# A helical minibinder for OLC1v1001544C1

Consider a glutamate, charged and flexible, on the same helix as an exposed isoleucine and methionine. It marks our site on OLC1v1001544C1, a protein from Oldenlandia corymbosa var. corymbosa.

Here is the target: MSTPEKIQEKIAMEIYFAKKLRKEIQRVKELQRKNDEKEALILIGEMEAGIIKAQDLDLRQTELTRAFVKNMLKSLEDHKKQEENKEGVQSNAVPAQGNEDGN

And here is the starting binder, 79 residues long: QSAAYEFDALRRLGSFIAYIAALHDGELPEPPTPAQIRRALAFLRALKRLLDENYRNGAGASRRSRRDRDRDRDRDRDR

Co-folded model of the target and the binder:
């Protein structure tokens, strides 16, 4: 009679399957996310090319593309701010010396 | 640093959207020019305005309705 051993093996098997299921759920979520982003990019590209109009999107497609466009705008604005900061720092270095007299 | 490298990697695609699509597919696109970035910003801002309007019209016409309230009520009652 190995009741404690049988219980321990059952618990270990349940933990193993739970971990495997969790891993598969995570894989599906990542594939869904990638597919959603790709769908958004395709729709945005078709709107840029004039193949479809924003008015032609259904509500789900509108939500998907709207969220993606919002993220893209934020990334571009952050990139623009970084370039402005670098230019400003470099420009200010010269006048501090007062070498304006140009000897 | 890393965000600046992604935008600098676009040159051949003609727009920021094409650059992002190429990165999403695992390609290594050419860096974008400043003109391409400005064009992408202008396009994306105009598109966001249209999508916001489309979202508001669609949500106001049908989806903003009783379904969300019924779902919340059913969840509270059942769960």
């Amino acid at each position: 009679m190995s009741t404690p051993e049988k219980i321990q093996e059952k618990i270990a098997m349940e933990i193993y399957f739970a971990k495997k299921l969790r891993k598969e759920i995570q894989r599906v979520k990542e594939l869904q996310r990638k597919n959603d982003e790709k769908e958004a990019l395709i729709l945005i590209g078709e709107m840029e090319a004039g193949i479809i109009k924003a008015q032609d999107l259904d509500l789900r497609q509108t939500e998907l593309t709207r969220a993606f466009v919002k993220n893209m705008l934020k990334s571009l604005e952050d990139h623009k701010k970084q370039e402005e900061n670098k230019e400003g720092v470099q420009s200010n270095a010269v006048p501090a010396q007062g070498n304006e007299d140009g000897n | 640093q890393s965000a600046a490298y992604e935008f600098d990697a676009l040159r051949r695609l003609g727009s920021f959207i094409a650059y992002i699509a190429a990165l999403h597919d695992g390609e290594l696109p050419e860096p974008p020019t400043p003109a391409q970035i400005r064009r992408a910003l202008a396009f994306l801002r105009a598109l966001k305005r249209l999508l916001d309007e489309n979202y508001r019209n669609g949500a106001g016409a049908s989806r903003r309705s009783r379904r969300d309230r019924d779902r919340d009520r059913d969840r509270d009652r059942d769960r």

The structures are models, and every effect on binding comes from computation, with no experiment behind it.

Our glutamate is the target's E48. The binder's second helix lies nearby, while its third covers the target's V69, M72, L73 and L76, with salt bridges to target R66 and E77 on either side. Every mutation is in the binder, and each candidate is built from, and compared with, the best design so far.

## The periphery and the approach to E48

We begin with E27D, and predicted binding is essentially unchanged. The mutation shortens an acidic side chain in a binder loop, and neither version makes steady contact with the target. We keep the starting design.

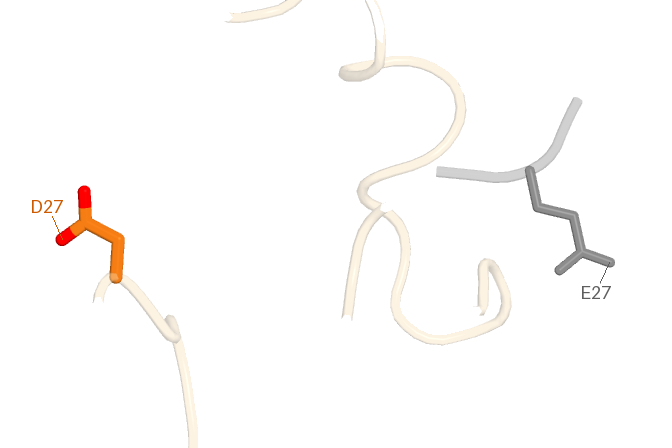
E27D, with no target residue near enough to draw; in the close-ups, old side chains are gray, new ones orange and target residues blue. Only one of the repeated predictions is pictured each time, with dashes for its possible hydrogen bonds; the text counts only contacts that most of the models share.

Next is F7Y, which is predicted to be tolerated, without a gain. Neither ring engages the target steadily from this spot on the first helix, so the added hydroxyl apparently finds no use. Again we stay put.

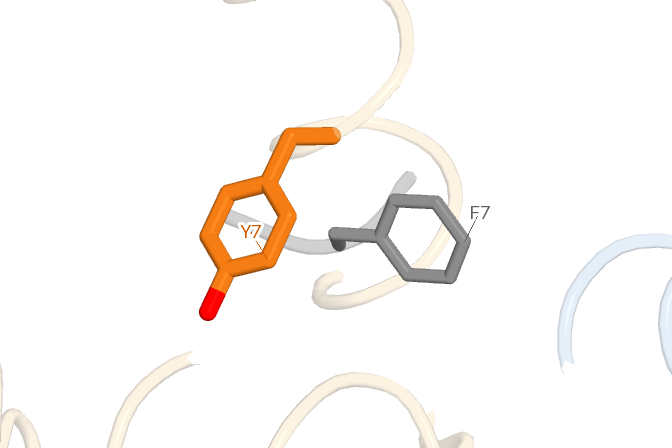
F7Y, with no target residue close enough to show.

Now take I17A, which is expected to enhance affinity. On the second helix, isoleucine packs against target I44; with alanine, the backbone hydrogen-bonds to target E48, and binder L23 also reaches target M72. Perhaps removing a bulky branch lets the helix settle so that its main chain meets the glutamate. This becomes the best design so far.

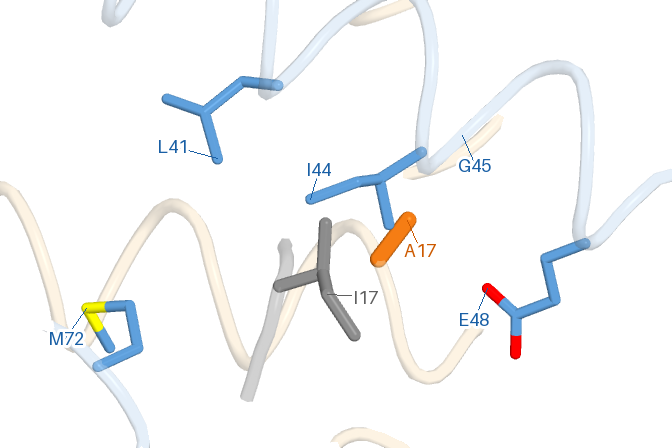
I17A among target L41, I44, G45, E48 and M72.

## The third helix and its neighbors

With A3M and D52L together, predicted binding is sharply reduced. Position 3, on the first helix, has no steady contact before or after. On the third helix, D52 forms a salt bridge with target R66, which leucine only grazes. Losing that charge pair is the likelier cause, though the two mutations are not separated.

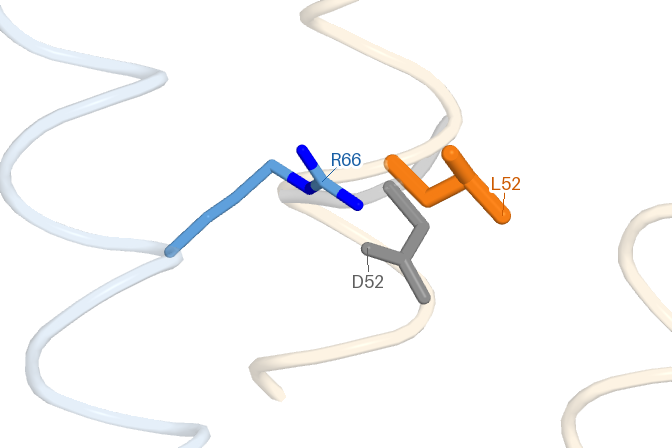
D52L beside target R66.

A3L, L10Y and L41F in combination are strongly disfavored by the calculation. The first two stay clear of the target. Binder L41 rests on target L76, and phenylalanine spreads farther, onto L73, E77 and K80, while binder H24 stops packing against target E37. A wider footprint need not be a better fit, but we cannot single out a mutation here.

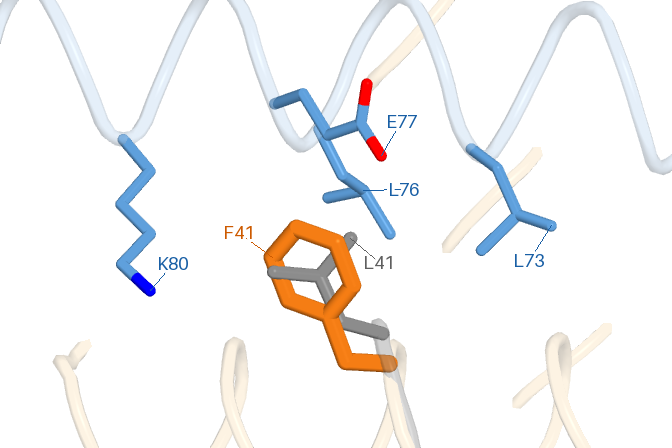
L41F with target L73, L76, E77 and K80.

The next candidate carries F7I, I20R and L51D, and is predicted to be severely damaging. The model no longer places the binder with confidence, so we can read only the old contacts: none steady for F7, I20 against target F68, and L51 against target T65 and R66. Putting charges at both packing positions plausibly spoils the fit.

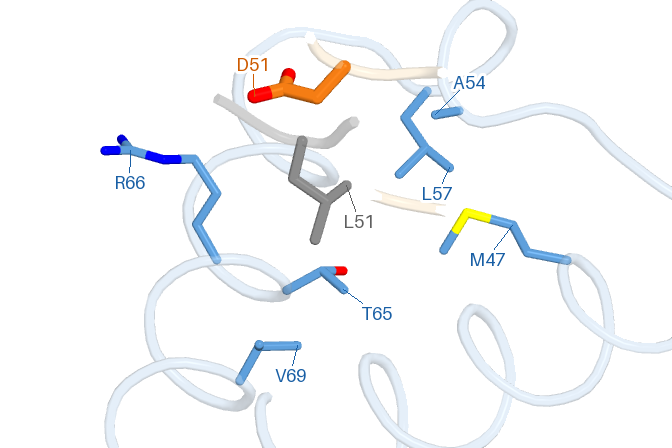
L51D, overlaid on the earlier pose, near target M47, T65, R66 and V69.

L47F, on its own, is expected to reduce affinity. This third-helix leucine touches target I44, M47 and V69, linking two target helices. Phenylalanine keeps I44 and M47 but trades V69 for E48. The flat ring seems less suited than a branched side chain to this hydrophobic gap, so leucine stays.

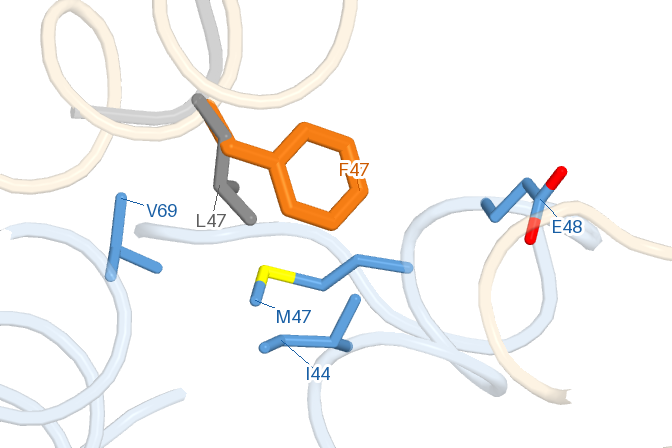
L47F with target I44, M47, E48 and V69.

Pairing E6R with L51E is computed to be highly unfavorable. No reliable pose emerges. Binder E6, on the first helix, has no steady contact to lose, which points toward position 51. You might expect glutamate to suit target R66, but leucine probably uses the nonpolar stem of that arginine, along with target T65.

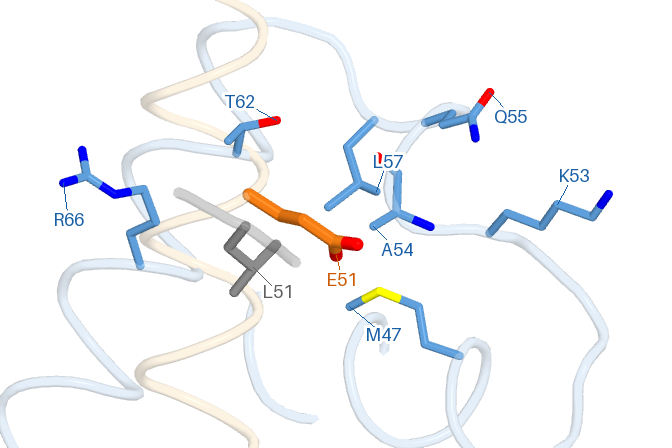
L51E, overlaid on the earlier pose, near target M47, A54, T62 and R66.

What about L51S with N54L? Predicted binding drops steeply, and the binder's placement is uncertain. Serine has little surface to offer in place of leucine's packing. One turn along, binder N54 hydrogen-bonds to target T62 and the backbone of target A54, which a leucine side chain cannot do. Either loss could matter.

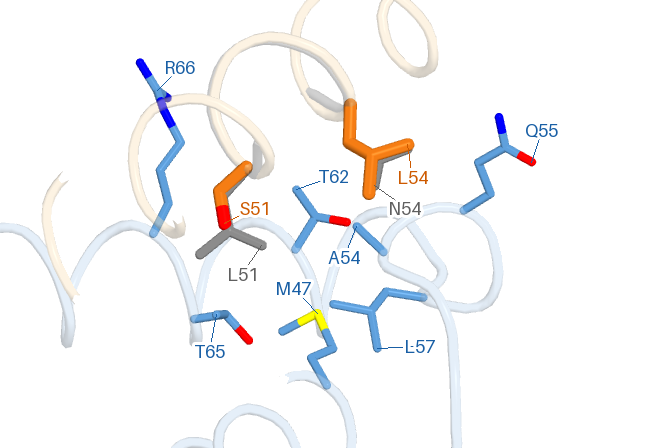
L51S and N54L near target A54, T62, T65 and R66.

Then come L23K, P32Y and L51K, a set the calculation heavily disfavors, again without a dependable pose. Binder L23 normally lies on target M72 and L76, while P32, in a loop, has no steady partner. Lysine at 51 would bring a positive charge toward target R66. Every polar replacement of L51 has accompanied a large predicted loss, suggesting a need for hydrophobic packing, although none comes alone.

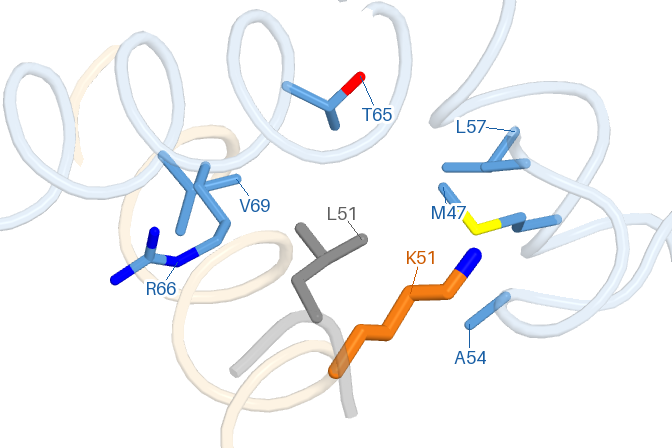
L51K, overlaid on the earlier pose, near target M47, T65, R66 and V69.

## The contacts flanking the hydrophobic face

For H24R, predicted binding is reduced. This second-helix histidine hydrogen-bonds to target E37 and packs against E37, F68 and M72. Arginine merely brushes target S75, the pose shifts, and binder I20 and L23 come off target F68 and M72, respectively. A compact polar ring appears to serve this mixed surface better than a long cation, even with an acid nearby.

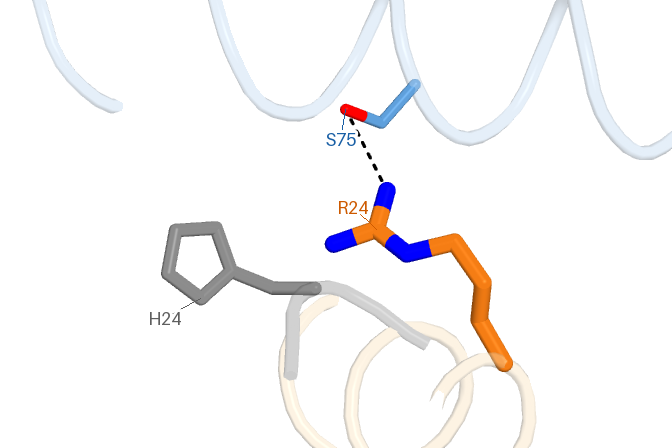
H24R with target S75, the old binder overlaid on the new pose.

L10N, L41F and L44I together are expected to reduce affinity greatly. Position 10 remains out of contact, and F41 again spreads from target L73 to K80. Binder L44 spans target V69, M72 and L73, but isoleucine retains only L73, perhaps because it branches closer to the backbone. Binder H24 also leaves target E37 for S75. The blame may be shared.

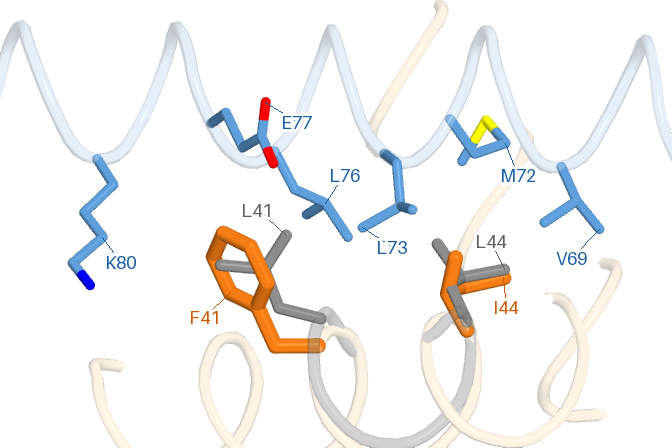
L41F and L44I against target V69, M72, L73, L76, E77 and K80.

Toward the end of the third helix, N54D with Y55V is computed to be very unfavorable. Aspartate lacks asparagine's amide donor, and the hydrogen bonds to target A54 and T62 disappear. Tyrosine lies across target L59, E63 and R66, whereas the short valine scarcely reaches that surface. Both positions loosen, and we cannot apportion the cost.

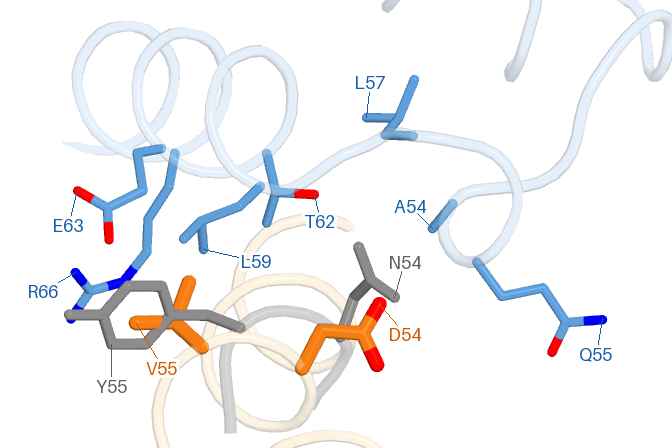
N54D and Y55V near target A54, L59, T62, E63 and R66.

Combining A17Y, H24N and D52K is predicted to be seriously damaging. With no trustworthy pose, we reason from the earlier contacts. Tyrosine adds bulk where the binder's backbone meets target E48, asparagine removes the ring lying on target E37, F68 and M72, and lysine turns the partner of target R66 into a like charge. Any of these might contribute.

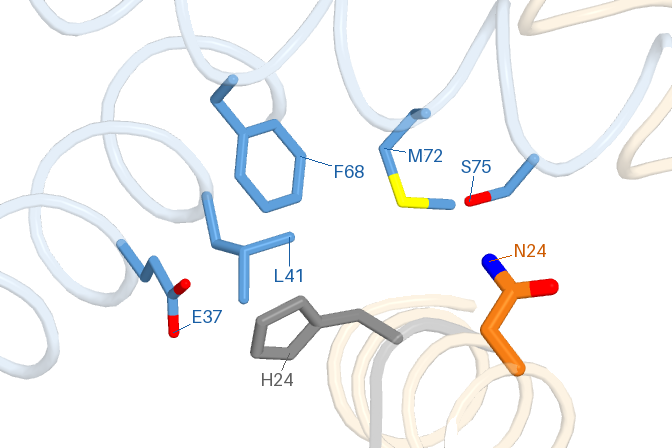
H24N, overlaid on the earlier pose, near target E37, L41, F68, M72 and S75.

## The loop by E48 and the surface around L76

S15K is disfavored by the calculation. The loop serine only skims target E48, and lysine, despite its complementary charge, finds no steady partner. The pose shifts, bringing binder Y5 to target A49 but breaking the backbone hydrogen bonds from binder F16 and A17 to E48. A small residue here may help preserve that backbone arrangement.

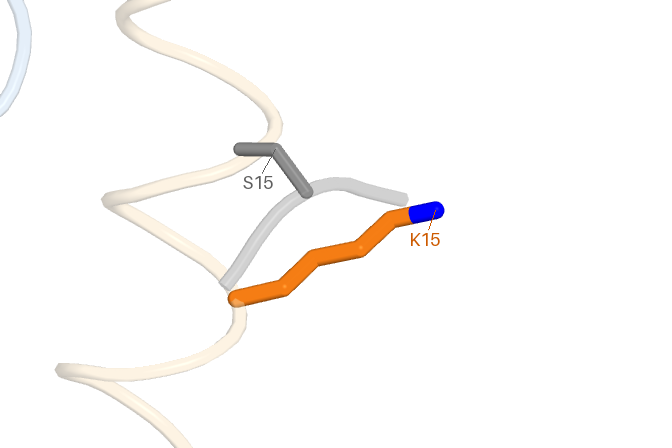
S15K, with the old binder overlaid on the new pose and no target residue within drawing range.

Now F16H, E27D and R38E, which together are predicted to be advantageous. Histidine keeps the backbone hydrogen bond to target E48 and adds one from its ring, something phenylalanine cannot offer. On the third helix, R38 has no steady partner, but glutamate forms a salt bridge with target K80. D27 remains out of contact and was neutral alone, so the other two are the likelier contributors. All three go forward in the best design so far.

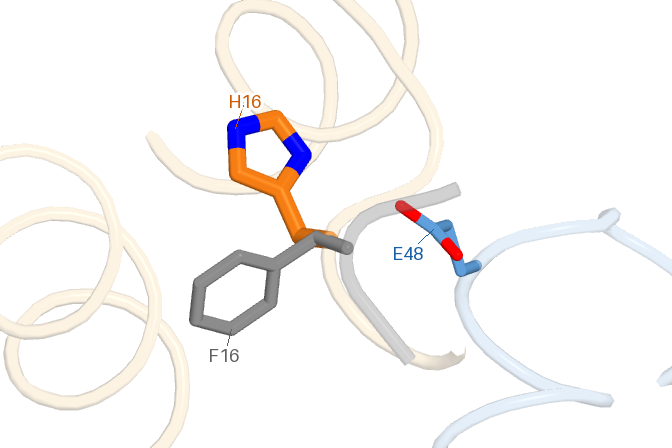
F16H beside target E48.

With I20V and E38N, predicted binding is about the same. The smaller valine still packs on target F68, and asparagine replaces the salt bridge to target K80 with a hydrogen bond. This suggests that a neutral polar partner can serve the lysine too. We retain I20 and E38.

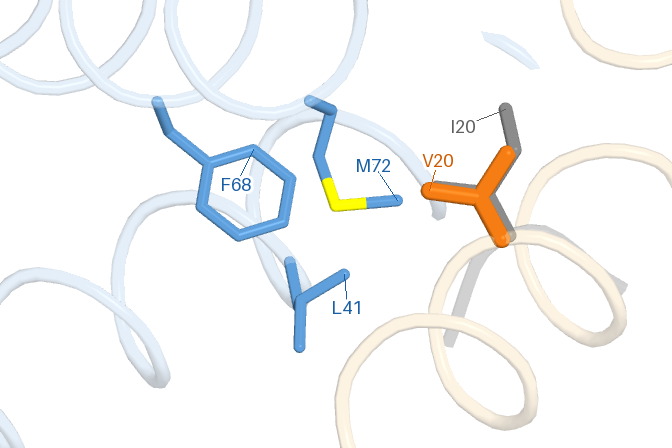
I20V with target L41, F68 and M72.

L41R, L44W and R45Q, all on the third helix, cut predicted binding drastically. Arginine gives up leucine's packing on target L76 and sits near the like-charged K80. Glutamine touches target L73 but loses the salt bridge to E77. Tryptophan keeps leucine's contacts and extends to target I44 and F68, yet binder H16 loses its hydrogen bonds to target E48. Crowding and poorer charge matching may both be involved.

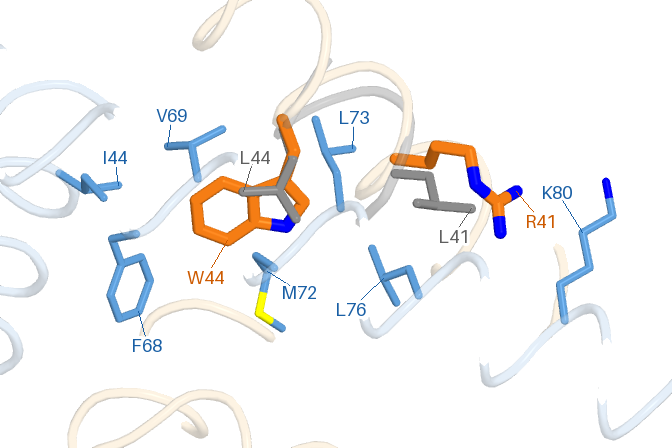
L44W and L41R among target I44, F68, V69, M72, L73, L76 and K80.

For L23F with G60P, predicted binding is improved. At this stage, binder L23 packs only on target L76; phenylalanine covers M72, S75, L76 and H79. Binder I20 also gains target M72, and P32 meets target H79. Position 60, in a loop, has no steady contact either way. The ring's broader coverage is the natural explanation, though proline's contribution is not isolated. We keep both.

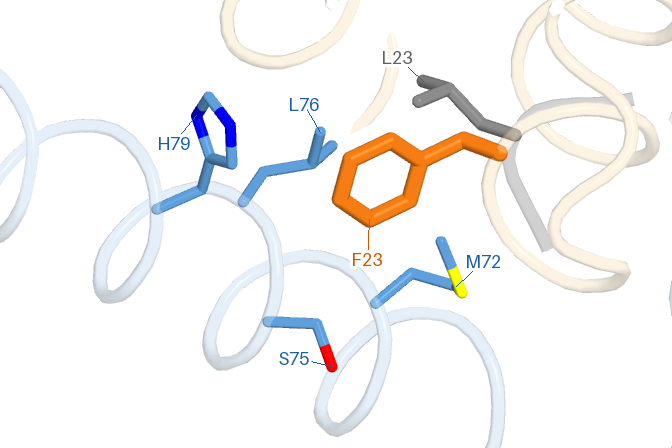
L23F against target M72, S75, L76 and H79.

## What this target wants

That candidate is the best overall, with a confidently modelled interface and predicted binding far better than the start. It carries F16H, I17A, L23F, E27D, R38E and G60P.

Here is its sequence: QSAAYEFDALRRLGSHAAYIAAFHDGDLPEPPTPAQIERALAFLRALKRLLDENYRNGAPASRRSRRDRDRDRDRDRDR

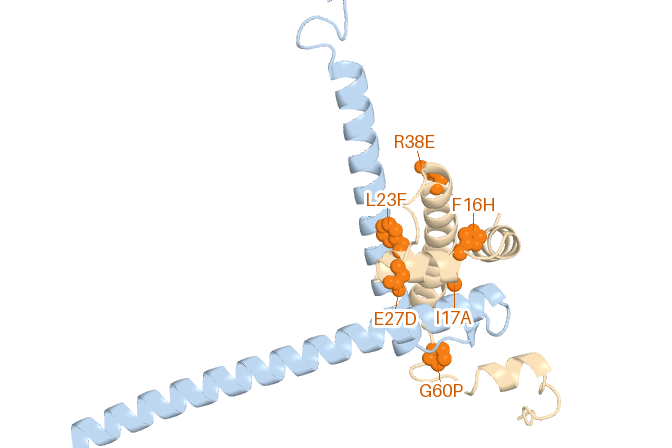
The final complex, with the target pale blue, the binder pale orange and side chains that differ from the start as orange spheres.

The predictions favor a hydrophobic center, with binder leucines at 41, 44, 47 and 51, isoleucine or valine at 20, and phenylalanine at 23 over target M72 and L76. Near target E48, they favor small residues at binder 15 and 17, with a hydrogen-bonding histidine at 16.

Around that center, the favored designs match polar partners closely. Binder H24 meets target E37, an acid or amide at 38 meets K80, R45 meets E77, and D52 meets R66. Binder N54 hydrogen-bonds to target A54 and T62, while Y55 covers the surface beside them.

The calculations argue against long cations at binder 15 and 24 and phenylalanine at 47. Less directly, because these mutations come in groups, they discourage polar residues at 51, bulkier ones at 41 and 44, and removing the acid at 52.